The target was human intraflagellar transport protein 25 homolog.

Target sequence: MRKIDLCLSSEGSEVILATSSDEKHPPENIIDGNPETFWTTTGMFPQEFIICFHKHVRIERLVIQSYFVQTLKIEKSTSKEPVDFEQWIEKDLVHTEGQLQNEEIVAHDGSATYLRFIIVSAFDHFASVHSVSAEGTVVSNLSS

Starting binder sequence: MSEEEKELFESYRRSFRRFLHEVARIARKRRGEPDTEESEAEADREFQEAWASIDHEELKRQMREYLRRQQ

The predicted pose of the binder on its target:
Amino acid sequence: MRKIDLCLSSEGSEVILATSSDEKHPPENIIDGNPETFWTTTGMFPQEFIICFHKHVRIERLVIQSYFVQTLKIEKSTSKEPVDFEQWIEKDLVHTEGQLQNEEIVAHDGSATYLRFIIVSAFDHFASVHSVSAEGTVVSNLSS
Amino acid sequence: MSEEEKELFESYRRSFRRFLHEVARIARKRRGEPDTEESEAEADREFQEAWASIDHEELKRQMREYLRRQQ
């Protein structure tokens, strides 16, 4: 099977929840495939967003581009609804002045329908997420 | 609003402004474009619009809860 970016909105994925935003930097920017756009938090930490693939996927690799994120937790769910999330990945990111963060993660046990990203803390009062991409394969489409 | 809440709100606003300017500079550098008075003014307009769109009362409620937990 060919590997694709499972997170792209053009592939049918959707950000179904974000705990804060502003109108210029909405959460849809995380998965629009445009490197010039981003979502920014506008509330106190922790802050989170949820990506729904609208299908069962197997994730092999994650790439996250962000700014000011310090501790990031990623949970996943294989449920039909966005429930029963389990802890999957936890990373402490580094901040380098003048540079976006680029975190590449080789994923194990990457079966999912939903990913929940929890920004636990940041290097300042807020953080941004410029993209999330997930390399992998579609296992099956959800039916209801 | 307490003096602590006002200070945190202003600190958040200053940090948000600084952040949006920083991201704009990173993007300009990626595109090979210079930082000019005009491009910095554009970034500031972006900040003003974004800040105006935030639910400030919700942000302040969160700040009060955060400060209460510090006690």

All structures and binding outcomes described here were predicted by a computational model, and none was measured.

The first mutant changed binder Arg18 to Tyr, Glu22 to Trp, Glu46 to Trp and Gln62 to Val, and its predicted binding was much weaker than that of the starting design. The original side chains had formed a salt bridge with target Asp124 and hydrogen bonds to Tyr67, His25 and the Met44 backbone, respectively. The mutant could not be placed reliably on the target, possibly because these polar links were all removed together.

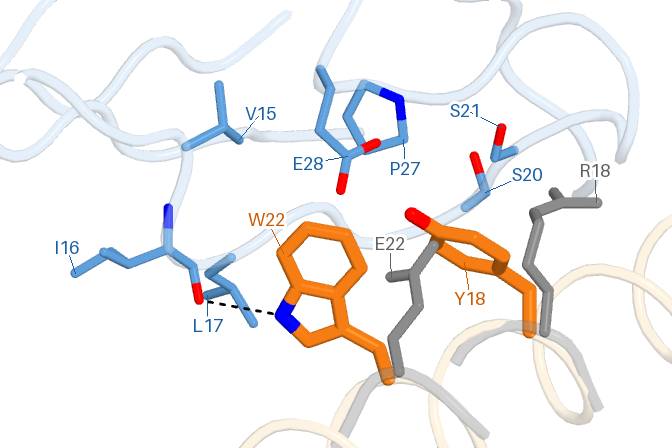
Binder Glu22 to Trp and Arg18 to Tyr, with the old binder overlaid on the new pose, old side chains in gray, new ones in orange, and target residues including Ile16, Ser20 and Glu28 in blue. Each close-up shows one of several predicted models, with close polar atoms joined by dashes; only those that persist from model to model count as bonds in the text.

Changing Val23 to Arg and Met63 to Ala in the starting binder also made predicted binding much weaker. Val23, on the first helix, had rested against target Phe38; arginine kept that contact, reached Leu100 and hydrogen-bonded to His130. On the third helix, Ala63 lost most of the packing against target Met44. Either a charge in largely nonpolar surroundings or the shortened side chain could have been responsible.

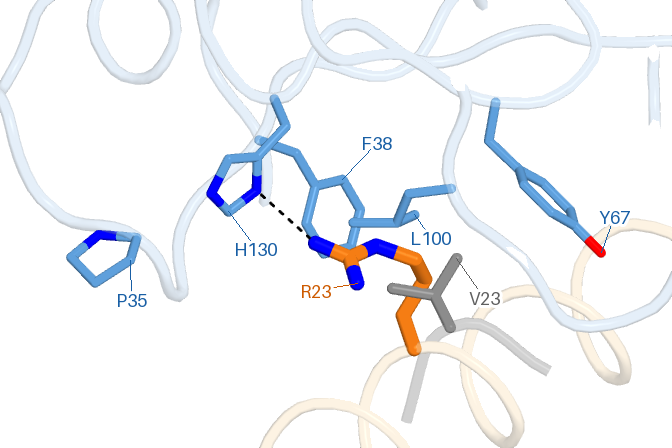
Binder Val23 to Arg beside target Phe38, Leu100 and His130.

Predicted binding was likewise much weaker with binder Phe19 to Ala, Val23 to Met, Gln62 to Tyr and Tyr66 to Ile. Phe19 had spanned target Thr40, Tyr67, Phe68, Phe126 and Ser128, whereas alanine reached only Tyr67 and Phe126. Binder Met23 and Tyr62 broadened their contacts, and Ile66 still met target Met44. Lost packing at position 19 may have contributed, but its effect was not isolated.

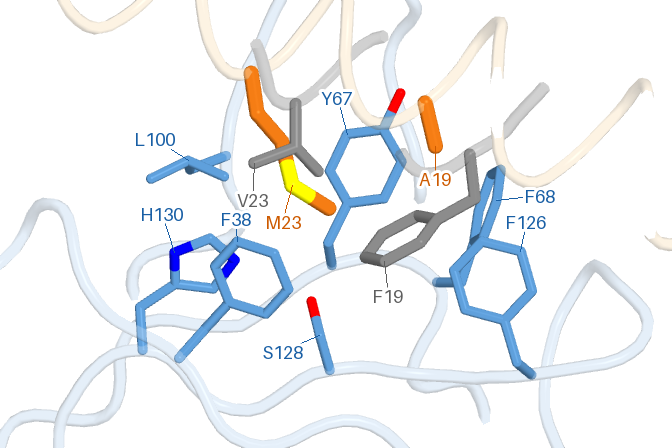
Binder Phe19 to Ala and Val23 to Met, with target Phe38, Tyr67, Phe126 and His130.

A mutant combining binder Tyr12 to His, Ser15 to Val, Glu22 to Met and Ala50 to Ile gave much weaker predicted binding. The new residues all touched the target, but positions 12, 15 and 22 lost their respective hydrogen bonds to the target's Gly43 backbone, Asp124 and Tyr67. Binder Phe19 also came away from target Phe126. The new packing apparently did not offset these combined losses.

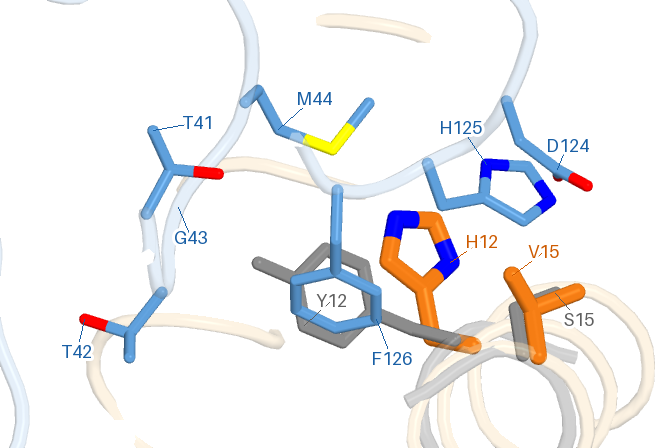
Binder Tyr12 to His and Ser15 to Val near target Gly43, Asp124, His125 and Phe126.

With binder Glu22 to Asp and Ala27 to Leu, predicted binding was slightly stronger, and this mutant became the running best. The shorter acid lay against target Tyr67 instead of hydrogen-bonding to it. Ala27 had only grazed target Glu36, whereas leucine reached the ring of Phe38, and binder Val23 gained contact with target Tyr67. Fuller coverage of these aromatic strand residues may explain the small gain.

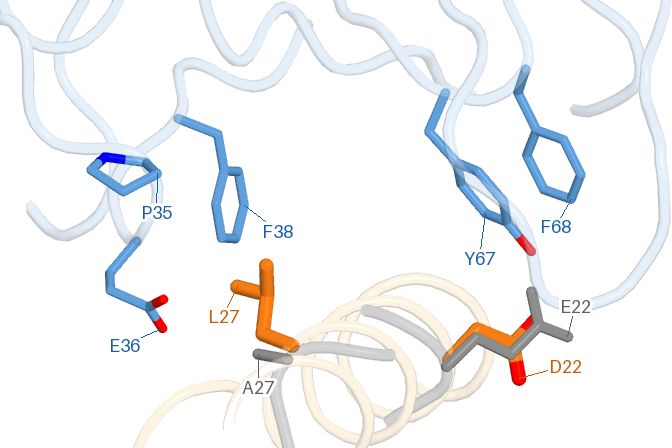
Binder Glu22 to Asp and Ala27 to Leu, with target Glu36, Phe38 and Tyr67.

On this new background, binder Ser15 to Tyr and Leu27 to Arg weakened predicted binding. Position 15 stayed at the margin of the target's Asp124 to Phe126 loop. Arg27 exchanged packing on target Phe38 for a salt bridge with Glu36 and hydrogen bonds to His130 and the Pro35 and Glu36 backbone. Such polar contacts carry a cost in shedding water, and perhaps did not repay the lost packing.

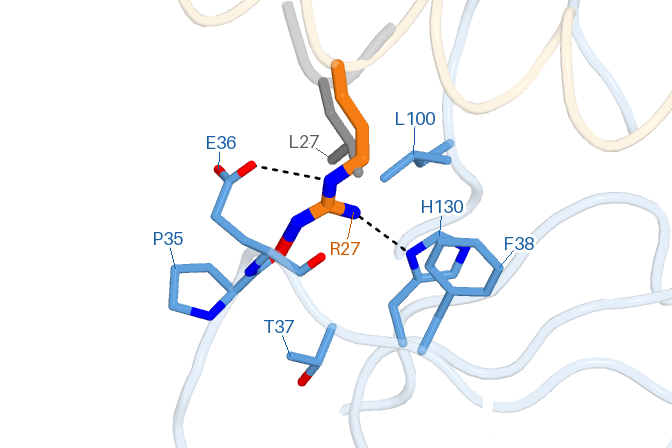
Binder Leu27 to Arg among target Pro35, Glu36, Phe38 and His130.

The binder substitutions Ser11 to Glu, Leu20 to Phe, Leu27 to Glu and Glu49 to Arg together left predicted binding much weaker. Glu11 hydrogen-bonded to target His125, and Phe20 kept leucine's contacts with target His25 and Phe38. However, Glu27 disengaged from the target, and Arg49, on the second helix, lost the salt bridge with target Lys24. Repulsion from target Glu36 and Lys24, respectively, was a plausible cause.

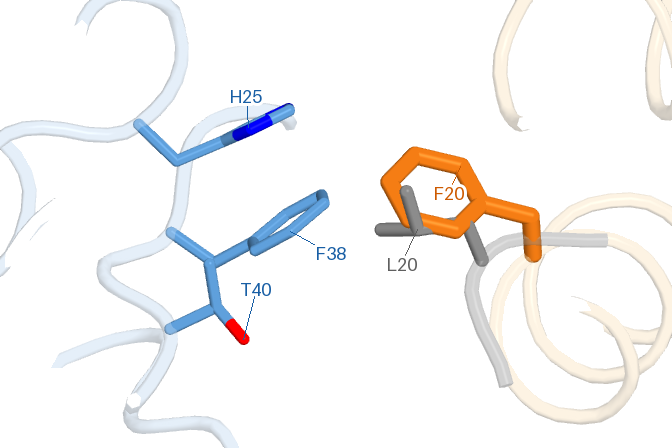
Binder Leu20 to Phe beside target His25, Phe38 and Thr40.

Weaker predicted binding followed from binder Arg18 to Tyr, Leu20 to Ser, Val23 to Lys and Ile26 to Leu. Tyr18 gave up the salt bridge with target Asp124, and Ser20 no longer reached target His25 or Phe38. Lys23 added hydrogen bonds to target Ser128 and His130, while Leu26 kept isoleucine's partners. The lost contacts and the charge beside target Phe38 may each have contributed.

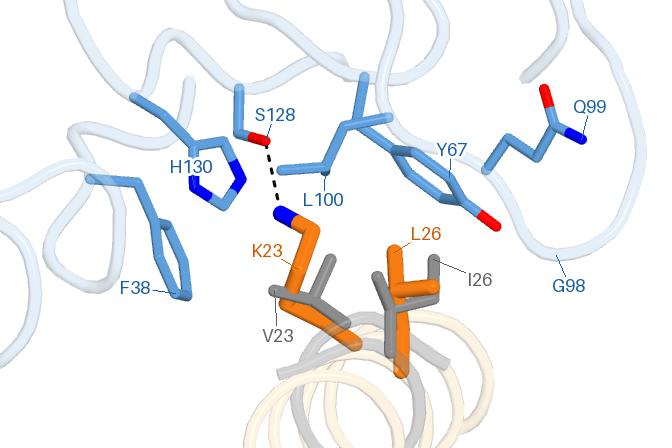
Binder Val23 to Lys and Ile26 to Leu, with target Phe38, Tyr67, Leu100 and His130.

The single substitution of binder Ser11 to Tyr strengthened predicted binding and was carried into the running best. Serine had scarcely met target His125, whereas tyrosine packed against it. Neighbouring binder Tyr12 traded its hydrogen bond to the target's Gly43 backbone for one to His125 and gained contact with Met44, and binder Phe16 reached target Thr42. The benefit probably reflected both the added ring and this local adjustment.

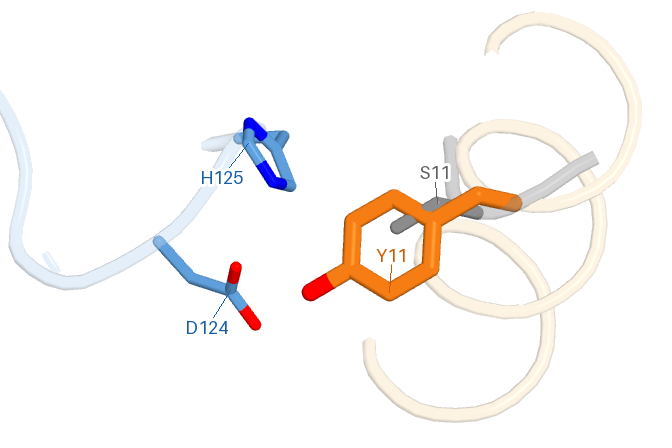
Binder Ser11 to Tyr next to target Asp124 and His125.

Returning binder Tyr11 to Ser while changing Ile54 to Val made predicted binding slightly stronger, and both substitutions were kept. Ser11 again made little contact with target His125, and Val54, in the loop after the second helix, met target Thr42 as isoleucine had. These local contacts did not explain the gain. It may have arisen nearby, where binder Ser15 formed a hydrogen bond and Arg18 a salt bridge with target Asp124.

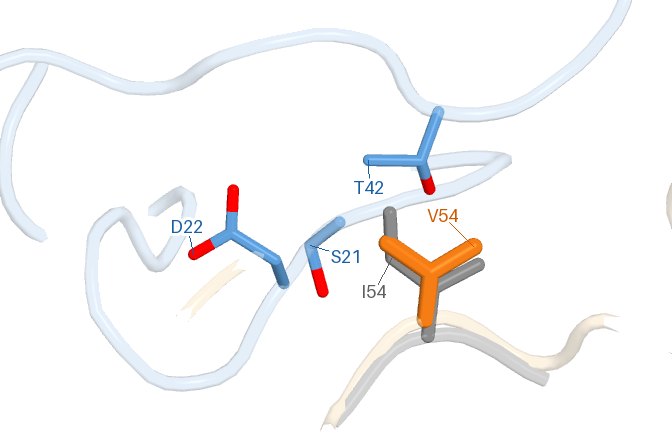
Binder Ile54 to Val, with target Ser21, Asp22 and Thr42.

Predicted binding was essentially unchanged by binder Ser15 to Thr, Phe16 to Val, Phe19 to Ser and Arg30 to Val, so the running best was retained. Thr15 lay against target Asp124 and His125, Val16 and Ser19 touched only target Phe126, and position 30 lost contacts that were already faint. Binder Leu8 and Leu20 gained packing on target His125 and Phe126, respectively, but the contacts did not fully explain why the loss of both rings was tolerated.

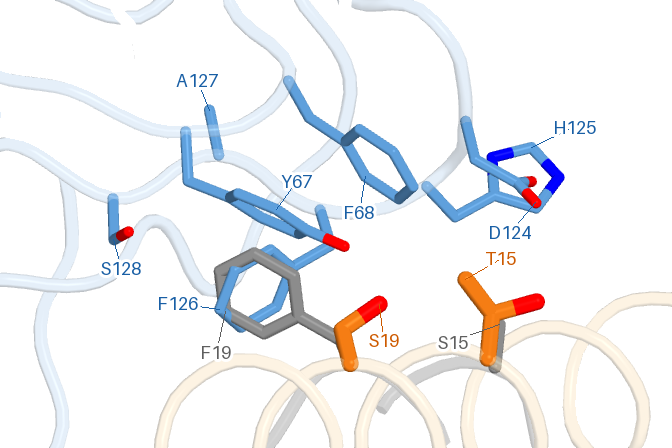
Binder Phe19 to Ser and Ser15 to Thr near target Tyr67, Asp124, His125 and Phe126.

A mutant carrying binder Phe16 to Tyr and Asp22 to Trp was predicted to bind more weakly. Tyr16 added hydrogen bonds to the target's Asp22 and Thr40, and Trp22 kept a hydrogen bond to target Tyr67 while extending to Gly98. Meanwhile, binder Ser15 lost its packing on target His125 and Phe126, and binder Arg18 lost its salt bridge. The larger side chains may have shifted the helix against that target loop.

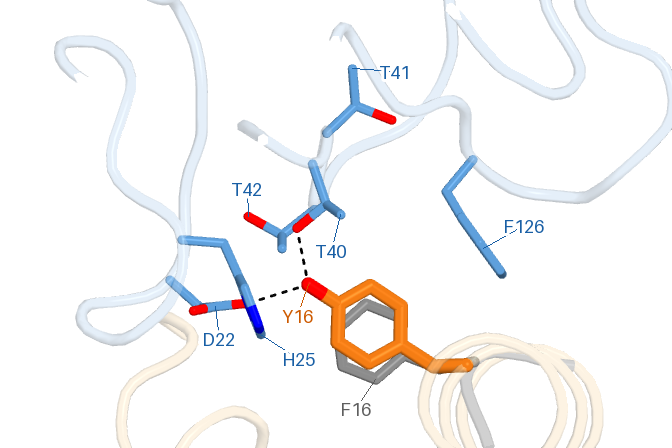
Binder Phe16 to Tyr among target Asp22, Thr40, Thr42 and Phe126.

Binder Ile26 to Asn together with Ala50 to Trp made predicted binding much weaker. Ile26 had nestled against target Tyr67 and the Gly98 to Leu100 loop, which asparagine only brushed. Trp50 left target Lys24 for Thr42 and Phe126, while binder Phe16 and Leu20 lost packing. Both the removal of a hydrophobic anchor and crowding by tryptophan were plausible explanations.

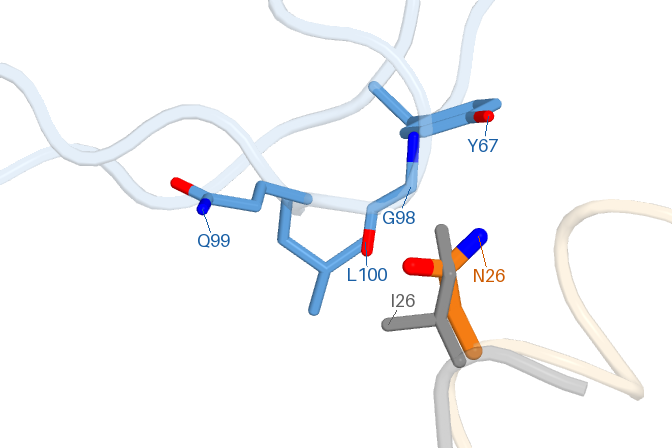
Binder Ile26 to Asn beside target Tyr67, Gly98, Gln99 and Leu100.

On its own, binder Phe16 to His weakened predicted binding. Histidine kept contact with target Phe126 but not Thr42. The hydrogen bonds from binder Ser15 and Asp22 to target Asp124 and Tyr67 also disappeared, although binder Tyr12 gained others to the target backbone. As with the tyrosine mutant, the result suggested that a polar ring suited position 16 less well than a nonpolar side chain.

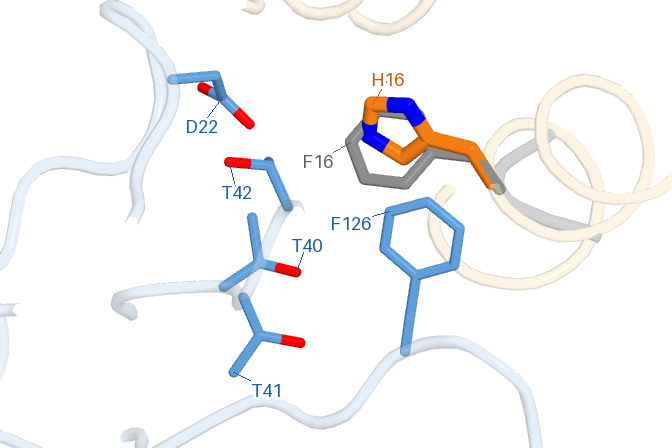
Binder Phe16 to His, with target Thr40, Thr42 and Phe126.

Changing binder Tyr12 to Phe left predicted binding about the same, and the substitution was not retained. The ring still lay against target Met44, His125 and Phe126. Its hydrogen bond to His125 was lost, as was the binder's Arg18 salt bridge, but binder Ser11 now bonded to that histidine. The tyrosine hydroxyl therefore appeared dispensable in this background.

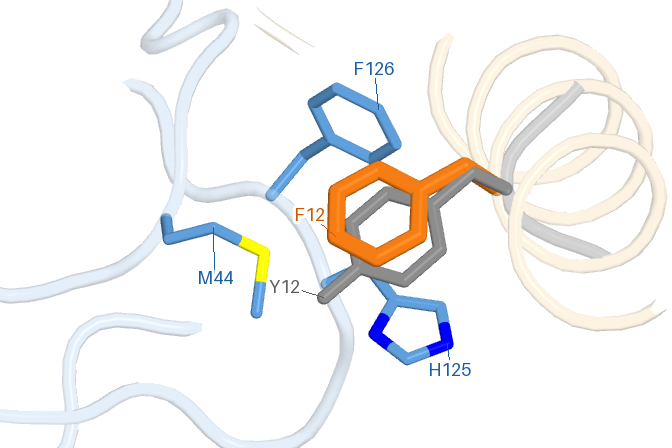
Binder Tyr12 to Phe beside target Met44, His125 and Phe126.

For binder Ser15 to Gly, Phe19 to Leu, Ser53 to Thr and Met63 to Ile, predicted binding was stronger, and the mutant became the running best. Leu19 reached the same target residues as phenylalanine, Thr53 preserved the hydrogen bond to the target's Glu23 backbone, and position 63 remained peripheral. Gly15 gave up a hydrogen bond to target Asp124, while binder Ser11, Phe16 and Val23 gained contacts with target His125, Asp22 and His130, respectively. Smaller residues at 15 and 19 may have let the helix settle better, although no single substitution could be credited.

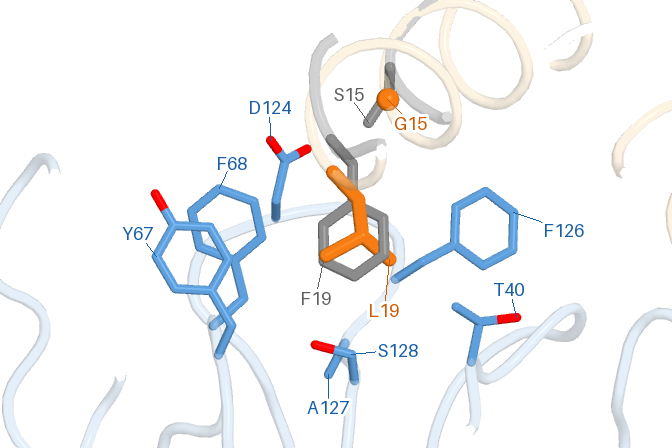
Binder Phe19 to Leu and Ser15 to Gly, with target Thr40, Tyr67, Asp124 and Phe126.

Binder Asp22 to Glu with Arg31 to His produced no appreciable change in predicted binding, and neither was carried forward. Glutamate engaged target Tyr67 much as aspartate had. His31 replaced the salt bridge to target Glu36 with a hydrogen bond and packing, while binder Arg30 formed its own salt bridge to that residue, possibly compensating.

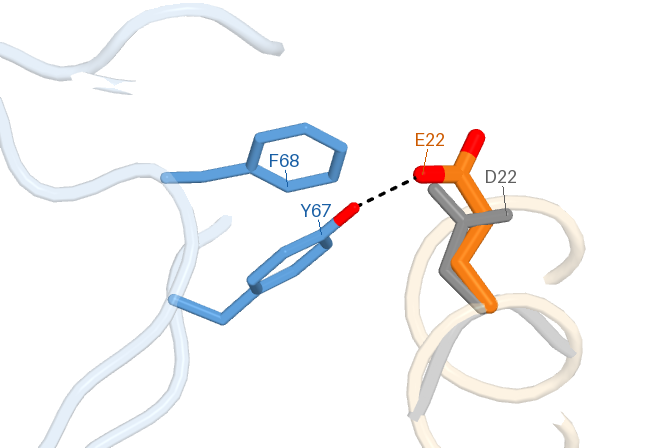
Binder Asp22 to Glu next to target Tyr67 and Phe68.

The best design overall differed from the starting binder by Ser15 to Gly, Phe19 to Leu, Glu22 to Asp, Ala27 to Leu, Ser53 to Thr, Ile54 to Val and Met63 to Ile. Its predicted binding was much stronger than that of the start, and its interface was modelled with confidence.

Final binder sequence: MSEEEKELFESYRRGFRRLLHDVARILRKRRGEPDTEESEAEADREFQEAWATVDHEELKRQIREYLRRQQ

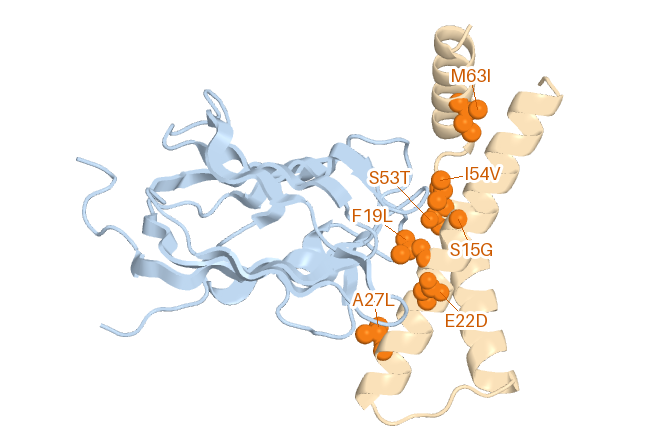
The whole final complex, with the target in pale blue, the binder in pale orange and side chains that differ from the start as orange spheres.

Taken together, the predictions favored a binder whose first helix laid a hydrophobic face across the target's aromatic residues. This placed an aromatic ring at binder position 12 against target Met44, His125 and Phe126, and a nonpolar residue such as phenylalanine at 16 against target Thr42 and Phe126. Aliphatic side chains at binder positions 19, 20, 23 and 26 covered target Phe38, Tyr67, Phe126 and the Gly98 to Leu100 loop, with no need for a ring at 19. A small residue at 15 and leucine at 27 accompanied gains, though neither was tested alone.

Around this face, the favored design paired binder Arg18 and Arg31 with target Asp124 and Glu36, and an acid at binder position 22 with target Tyr67. Binder Thr53, Val54, Gln62 and Tyr66 added support at target Glu23, Thr42 and Met44. The predictions disfavored histidine at binder position 16. Less certainly, because these came in combined mutants, they also disfavored charged residues at 23 or 27, small polar residues at 20 or 26, bulky residues at 22 or 50, and a positive charge at 49 facing target Lys24.